Biochemist: The target is a DUF3024 domain-containing protein from Streptosporangiaceae, possibly just one domain of it.

Its sequence: MSADRLVAGRRPLVVTAAQCAERLRVELEQYGIAADVHEGYGLALVSVWVELVVWTDGGYFRWRSGRTSTSGRPVYAFAPASDVVTAARRVAHRYGQLRQRYPRPPYLAEDGS

The starting 71-residue minibinder: SPREVVRIYLWVFPAENGVVVWLERVYRDGRTKIKVLGKMSVRKLRRLARRLAREAPVEFEGDPELAERLR

This is the structural model for those sequences.
């Protein structure tokens, strides 16, 4: 019965910041949201929309909630990186709010001819 | 101009002997681009921020306590 709790493999399974960010990017695709991942130095940033960048060290995703504290500081939202489905839902909610303020995607502002 | 940079974010995080920095440029057409700048001293970061401020307003982001100290 102890075999169900084996520590397996030569390398422990570690979910890196880059892996967490990529999982978030993939999950956001379910909402029709395109995002870019930028990684390095044990960190990753997921660029989602104007003023929506999600960052992670592999433990939590963090992003600006859009709220400001009474002292004028930005209030940050966070979600465990282990629950990417919930994180993506919350990030997508914030995206919807920002989409109303910035209705055109930043990289699609081209003139028609 | 759509290529004009209208805001710059310096994403800053603690490191053993300084900070780790990403540069985010926001363009007039709403496009954003992020570039990894890597590790640097706080002194070098502040000098970079002053140079960038000549091009567009600069704000610090990232680790909340660090960003607040830099403002």

What is the site like?

Structural biologist: The target's strands present hydrophobic L43, L45, V53 and W55, alongside R64 and Y76. Its loops add Y41, E51 and R73. All structures and binding effects here are computed, not measured.

Biochemist: Each variant builds on the best binder so far, the reference. What do you predict for W to F at position 11 with K to T at position 33? W11 rests on target L45, V53 and W55; K33 has no steady partner.

Structural biologist: Complex formation is predicted to be favoured, so both swaps enter the reference. F11 keeps target L45 and V53, and binder E59 gains a salt bridge to target R64. The smaller ring may fit better, though neither swap is isolated.

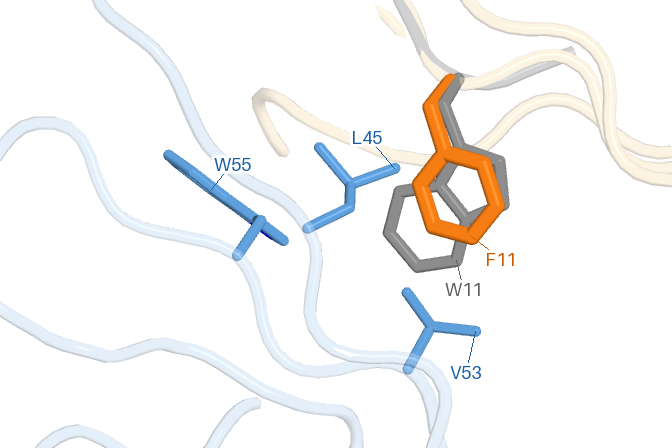
W to F at position 11 beside target L45, V53 and W55, with the old side chain gray, the new orange and target residues blue. Only one of the repeated predictions is pictured each time, with dashes for its possible hydrogen bonds; the discussion ignores those that don't recur across predictions.

Biochemist: Would V to M at position 20 hurt the grip? The valine lies against target Y41.

Structural biologist: Yes, predicted binding weakens greatly. M20 still meets target Y41, but binder K39 no longer does, suggesting that the longer chain crowds this spot.

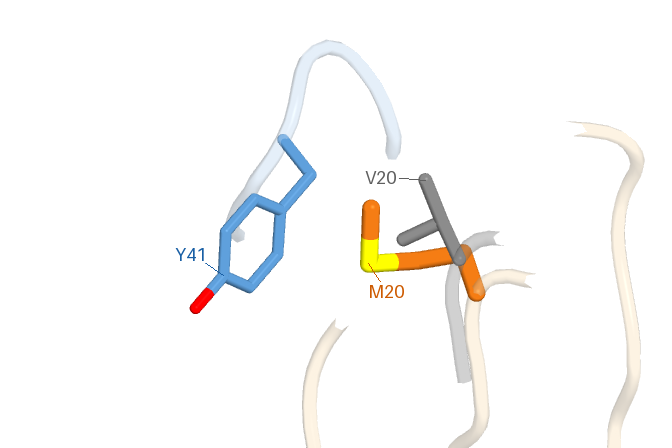
V to M at position 20 beside target Y41.

Biochemist: Should I worry about G to M at position 38 with E to Y at position 59? G38 grazes target Y41; E59 pairs with target R64.

Structural biologist: Yes, binding is predicted to worsen sharply. M38 only grazes target Y41, the salt bridge disappears, and the binder shifts, losing contacts with target Y41, L45 and E51. Either swap could be responsible.

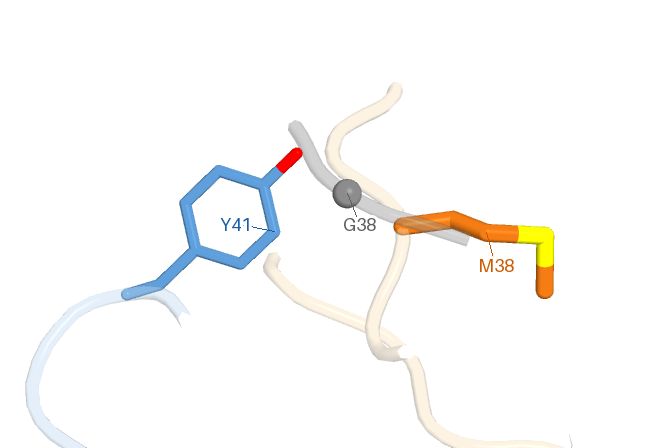
G to M at position 38 beside target Y41.

Biochemist: Does W to L at position 22 make the binder stick better? The tryptophan covers target G40, L43 and L45.

Structural biologist: No, modelled binding is much worse. L22 reaches only L45 of those, and binder E59 loses its bridge. Leucine seems too small, even though binder V20 picks up target L43.

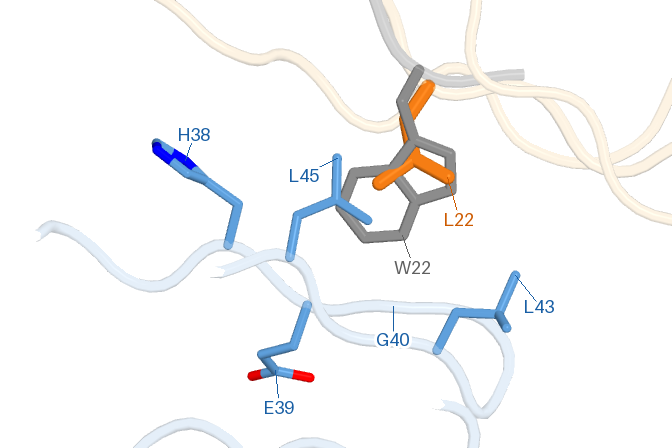
W to L at position 22 beside target G40, L43 and L45.

Biochemist: Does D to Y at position 29 with G to M at position 62 reduce affinity? D29 skims target P105 and Y107; G62 skims target W55.

Structural biologist: Yes, predicted affinity falls steeply. Y29 settles against target Y107, M62 brushes target R62 and Y76, and binder D63 bridges to that arginine. These gains leave the drop unexplained.

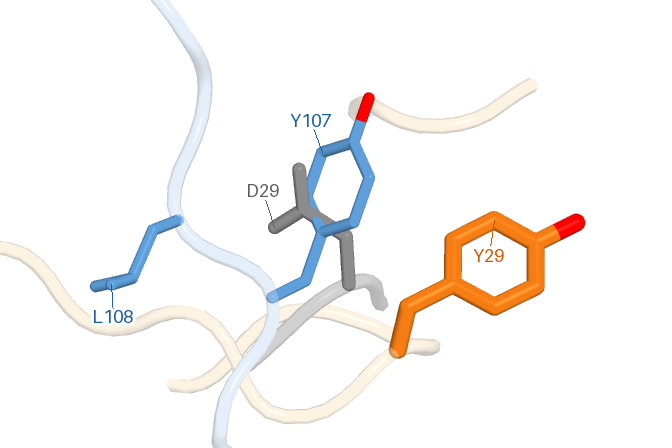
D to Y at position 29 beside target Y107 and L108.

Biochemist: Is binding unaffected by V to A at position 6 with F to Y at position 13? V6 has no stable contact; F13 sits on target L43, L45 and W55.

Structural biologist: No, it is expected to drop substantially. Y13 loses target L45, the binder moves, and its Y9 loses a hydrogen bond to target E51. The hydroxyl may suit this greasy patch poorly, although A6 could contribute.

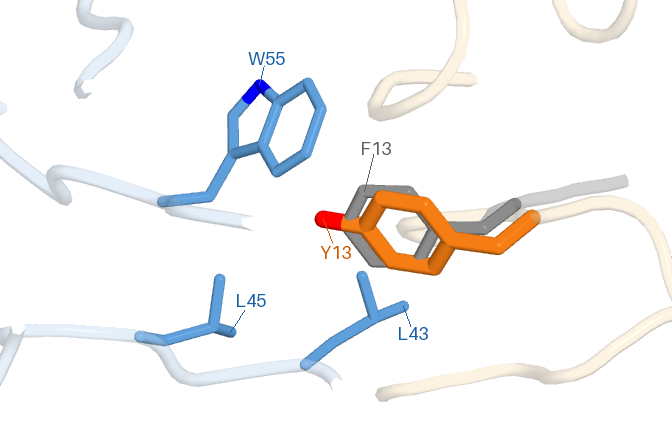
F to Y at position 13 beside target L43, L45 and W55.

Biochemist: Predict the outcome of E to D at position 24 with E to K at position 61. E24 grazes target V53; E61 bridges to target R64 and hydrogen-bonds to target Y76.

Structural biologist: Complex formation is predicted to be strongly disfavoured. D24 still grazes target V53, while K61 pairs with target E51 and puts positive charge beside target R64. The effects of the two swaps cannot be separated.

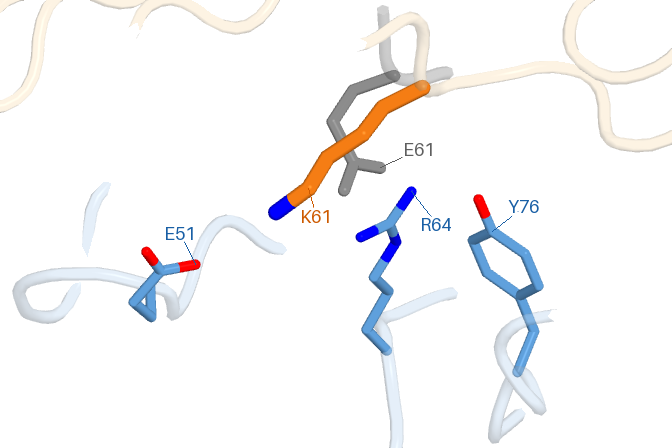
E to K at position 61 beside target E51, R64 and Y76.

Biochemist: Would R to H at position 7 with F to V at position 13 loosen the grip? R7 brushes target E51; F13 covers target L43, L45 and W55.

Structural biologist: Yes, predicted binding is far weaker. No reliable arrangement emerges, so the new contacts are unknown. Losing the ring is a plausible but unproven cause.

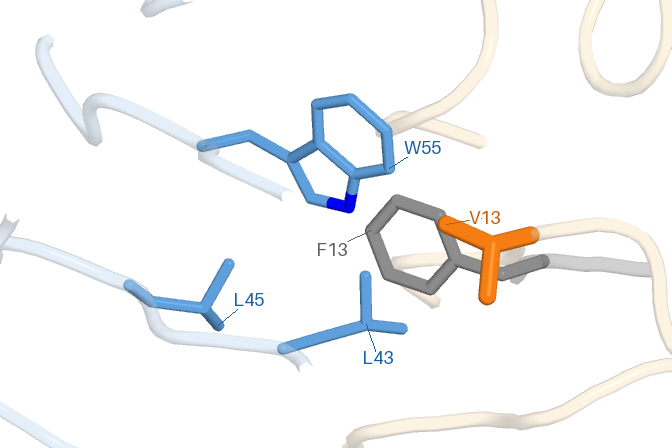
F to V at position 13 with target L43, L45 and W55.

Biochemist: Should V to F at position 20 with V to M at position 26 concern me? These valines touch target Y41 and V50, respectively.

Structural biologist: Yes, modelled binding worsens greatly. Both contacts persist, but binder K39 leaves target Y41 and binder Y9 loses its hydrogen bond. As with methionine, bulk at position 20 may be the trouble.

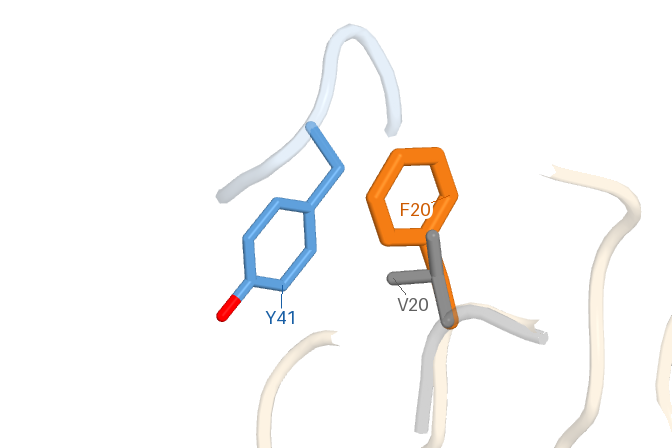
V to F at position 20 beside target Y41.

Biochemist: Does W to F at position 22 improve binding? That is the tryptophan over target G40, L43 and L45.

Structural biologist: Yes, predicted binding improves, and this becomes the reference. F22 meets target E39, L43 and L45, and binder V20 adds target L43. A compact ring apparently keeps the reach that leucine lacks while leaving its neighbour room.

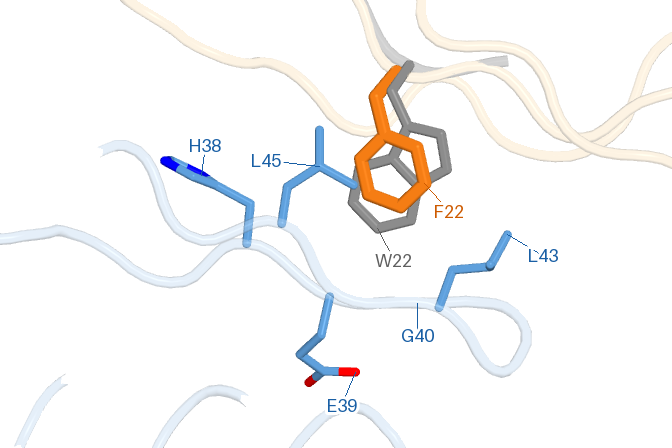
W to F at position 22 beside target E39, G40, L43 and L45.

Biochemist: Does F to T at position 22, replacing that ring on target E39, L43 and L45, reduce affinity?

Structural biologist: Yes, computed affinity drops sharply. T22 keeps only target L45, which binder F13 now loses. A small polar side chain probably cannot cover this surface.

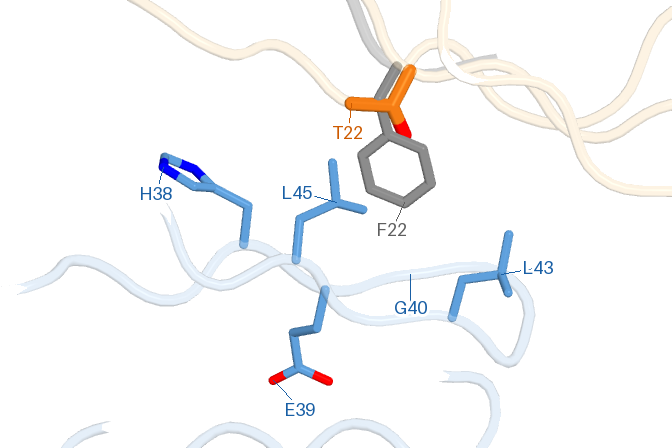
F to T at position 22 beside target E39, L43 and L45.

Biochemist: Is binding unchanged by P to A at position 2 with E to L at position 24? P2 has no lasting contact; E24 skims target S47 and V53.

Structural biologist: No, it is predicted to drop. L24 only skims target V53, while binder Y9 and I34 lose packing against target E51 and V53, respectively. The effect may therefore be indirect.

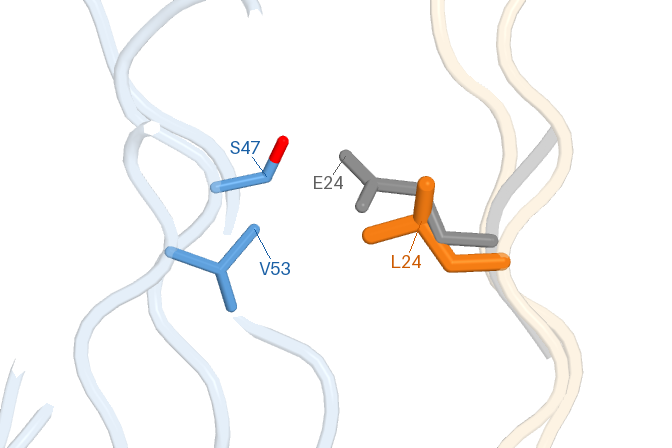
E to L at position 24 beside target S47 and V53.

Biochemist: What do you expect from V to A at position 26 with G to F at position 62? The old residues lightly touch target V50 and W55, respectively.

Structural biologist: Complex formation is predicted to be heavily disfavoured. A26 meets target Y107 and F62 grazes target Y76, but binder Y9 loses target E51 and binder I34 loses target V53. Either swap might unsettle the sheet's fit.

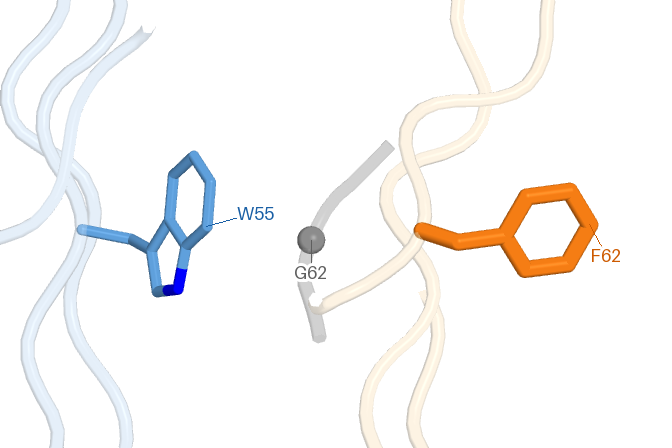
G to F at position 62 beside target W55.

Biochemist: Would G to L at position 62 alone, by target W55, hurt the grip?

Structural biologist: Yes, modelled binding weakens. L62 merely brushes target Y76, and binder Y9 loses packing against target E51. This loop may need glycine's smallness or flexibility, consistent with the methionine and phenylalanine variants.

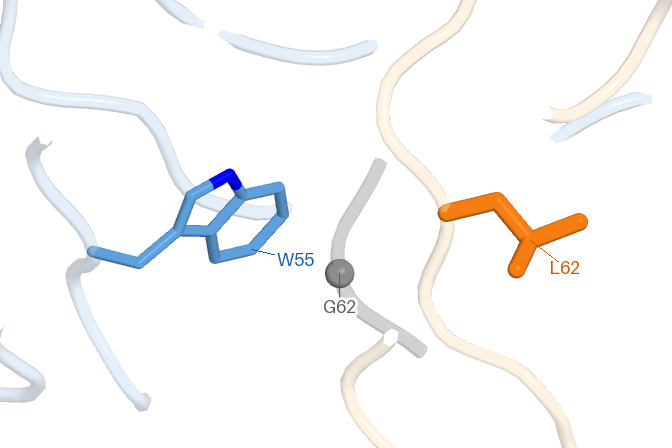
G to L at position 62 beside target W55.

Biochemist: Should I worry about F to L at position 11 with E to F at position 59? In the reference, F11 contacts target L45, V53 and W55; E59 pairs with target R64.

Structural biologist: Yes, predicted binding is much worse. L11 scarcely reaches target L45 and V53, and F59 has no steady partner. A new bridge from binder R7 to target E51 apparently cannot compensate.

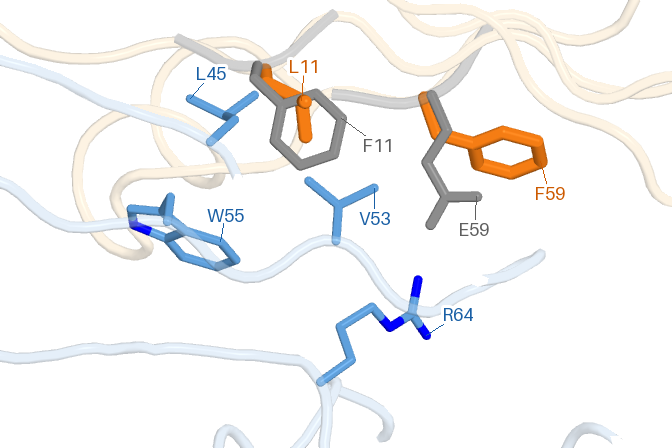
F to L at position 11 and E to F at position 59 with target L45, V53, W55 and R64.

Biochemist: Does E to D at position 4 with E to R at position 61 make it stick better? E4 has no regular contact; E61 engages target R64 and Y76.

Structural biologist: No, predicted binding stays roughly level. D4 remains unengaged, and R61 bridges to target E51, perhaps offsetting lost bridges and repulsion at target R64. Positive charge alone thus seems a poor explanation for the lysine variant.

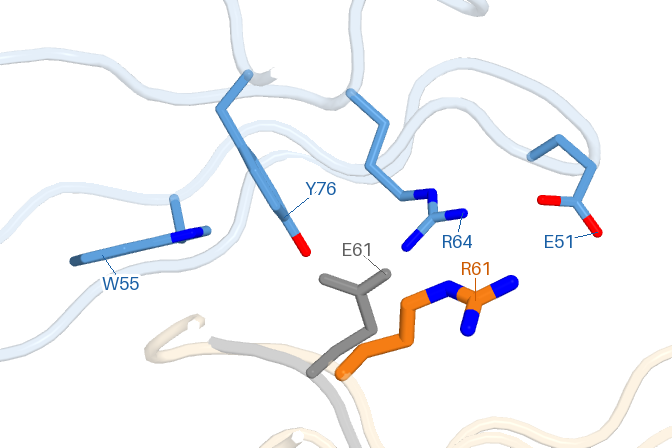
E to R at position 61 beside target E51, R64 and Y76.

Biochemist: Does E to D at position 59 with E to I at position 61 reduce affinity? Both glutamates pair with target R64.

Structural biologist: No, computed affinity is about the same. D59 has no stable contact, but I61 lies against target W55, R64 and Y76, and binder Y9 hydrogen-bonds to that arginine. These contacts may replace the bridges.

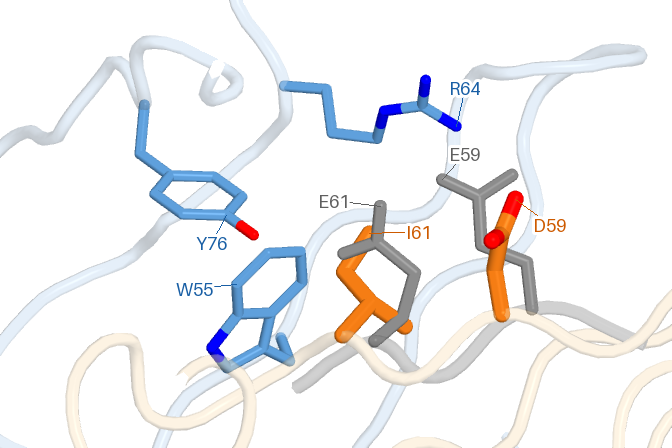
E to I at position 61 and E to D at position 59 with target W55, R64 and Y76.

Biochemist: Is binding unaffected by E to Q at position 61 alone, given the glutamate's bonds to target R64 and Y76?

Structural biologist: Yes, it is predicted to be essentially unaffected. Q61 keeps only packing against target R64, suggesting that those bonds add little net benefit.

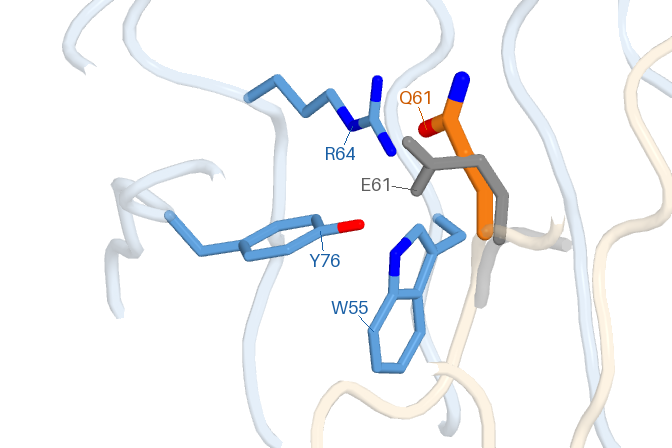
E to Q at position 61 beside target W55, R64 and Y76.

Biochemist: Which design comes out best?

Structural biologist: The one carrying W to F at positions 11 and 22 and K to T at position 33. It is predicted to bind far better than the start, with a confidently modelled interface.

Its sequence: SPREVVRIYLFVFPAENGVVVFLERVYRDGRTTIKVLGKMSVRKLRRLARRLAREAPVEFEGDPELAERLR

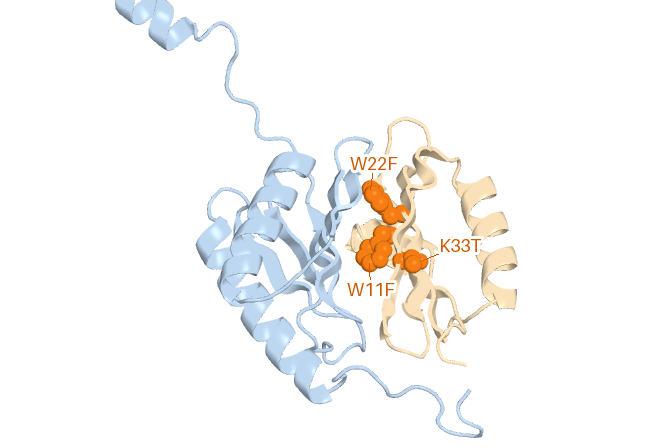
The final complex, with the target pale blue, the binder pale orange and side chains that differ from the start as orange spheres.

Biochemist: What does this target want from a binder?

Structural biologist: The predictions favour phenylalanines at binder positions 11, 13 and 22, covering target L43, L45, V53 and W55. The evidence is cleanest at 22, since the others change only in paired swaps. They also favour compact valine at binder position 20, beside target Y41, and glycine at loop position 62. Binder position 61 tolerates charged, polar and hydrophobic side chains in the variants that hold level, despite its salt bridge. The changes to avoid are replacing the three rings with smaller, non-aromatic side chains, adding bulk at 20 or 62, and possibly adding a hydroxyl at 13.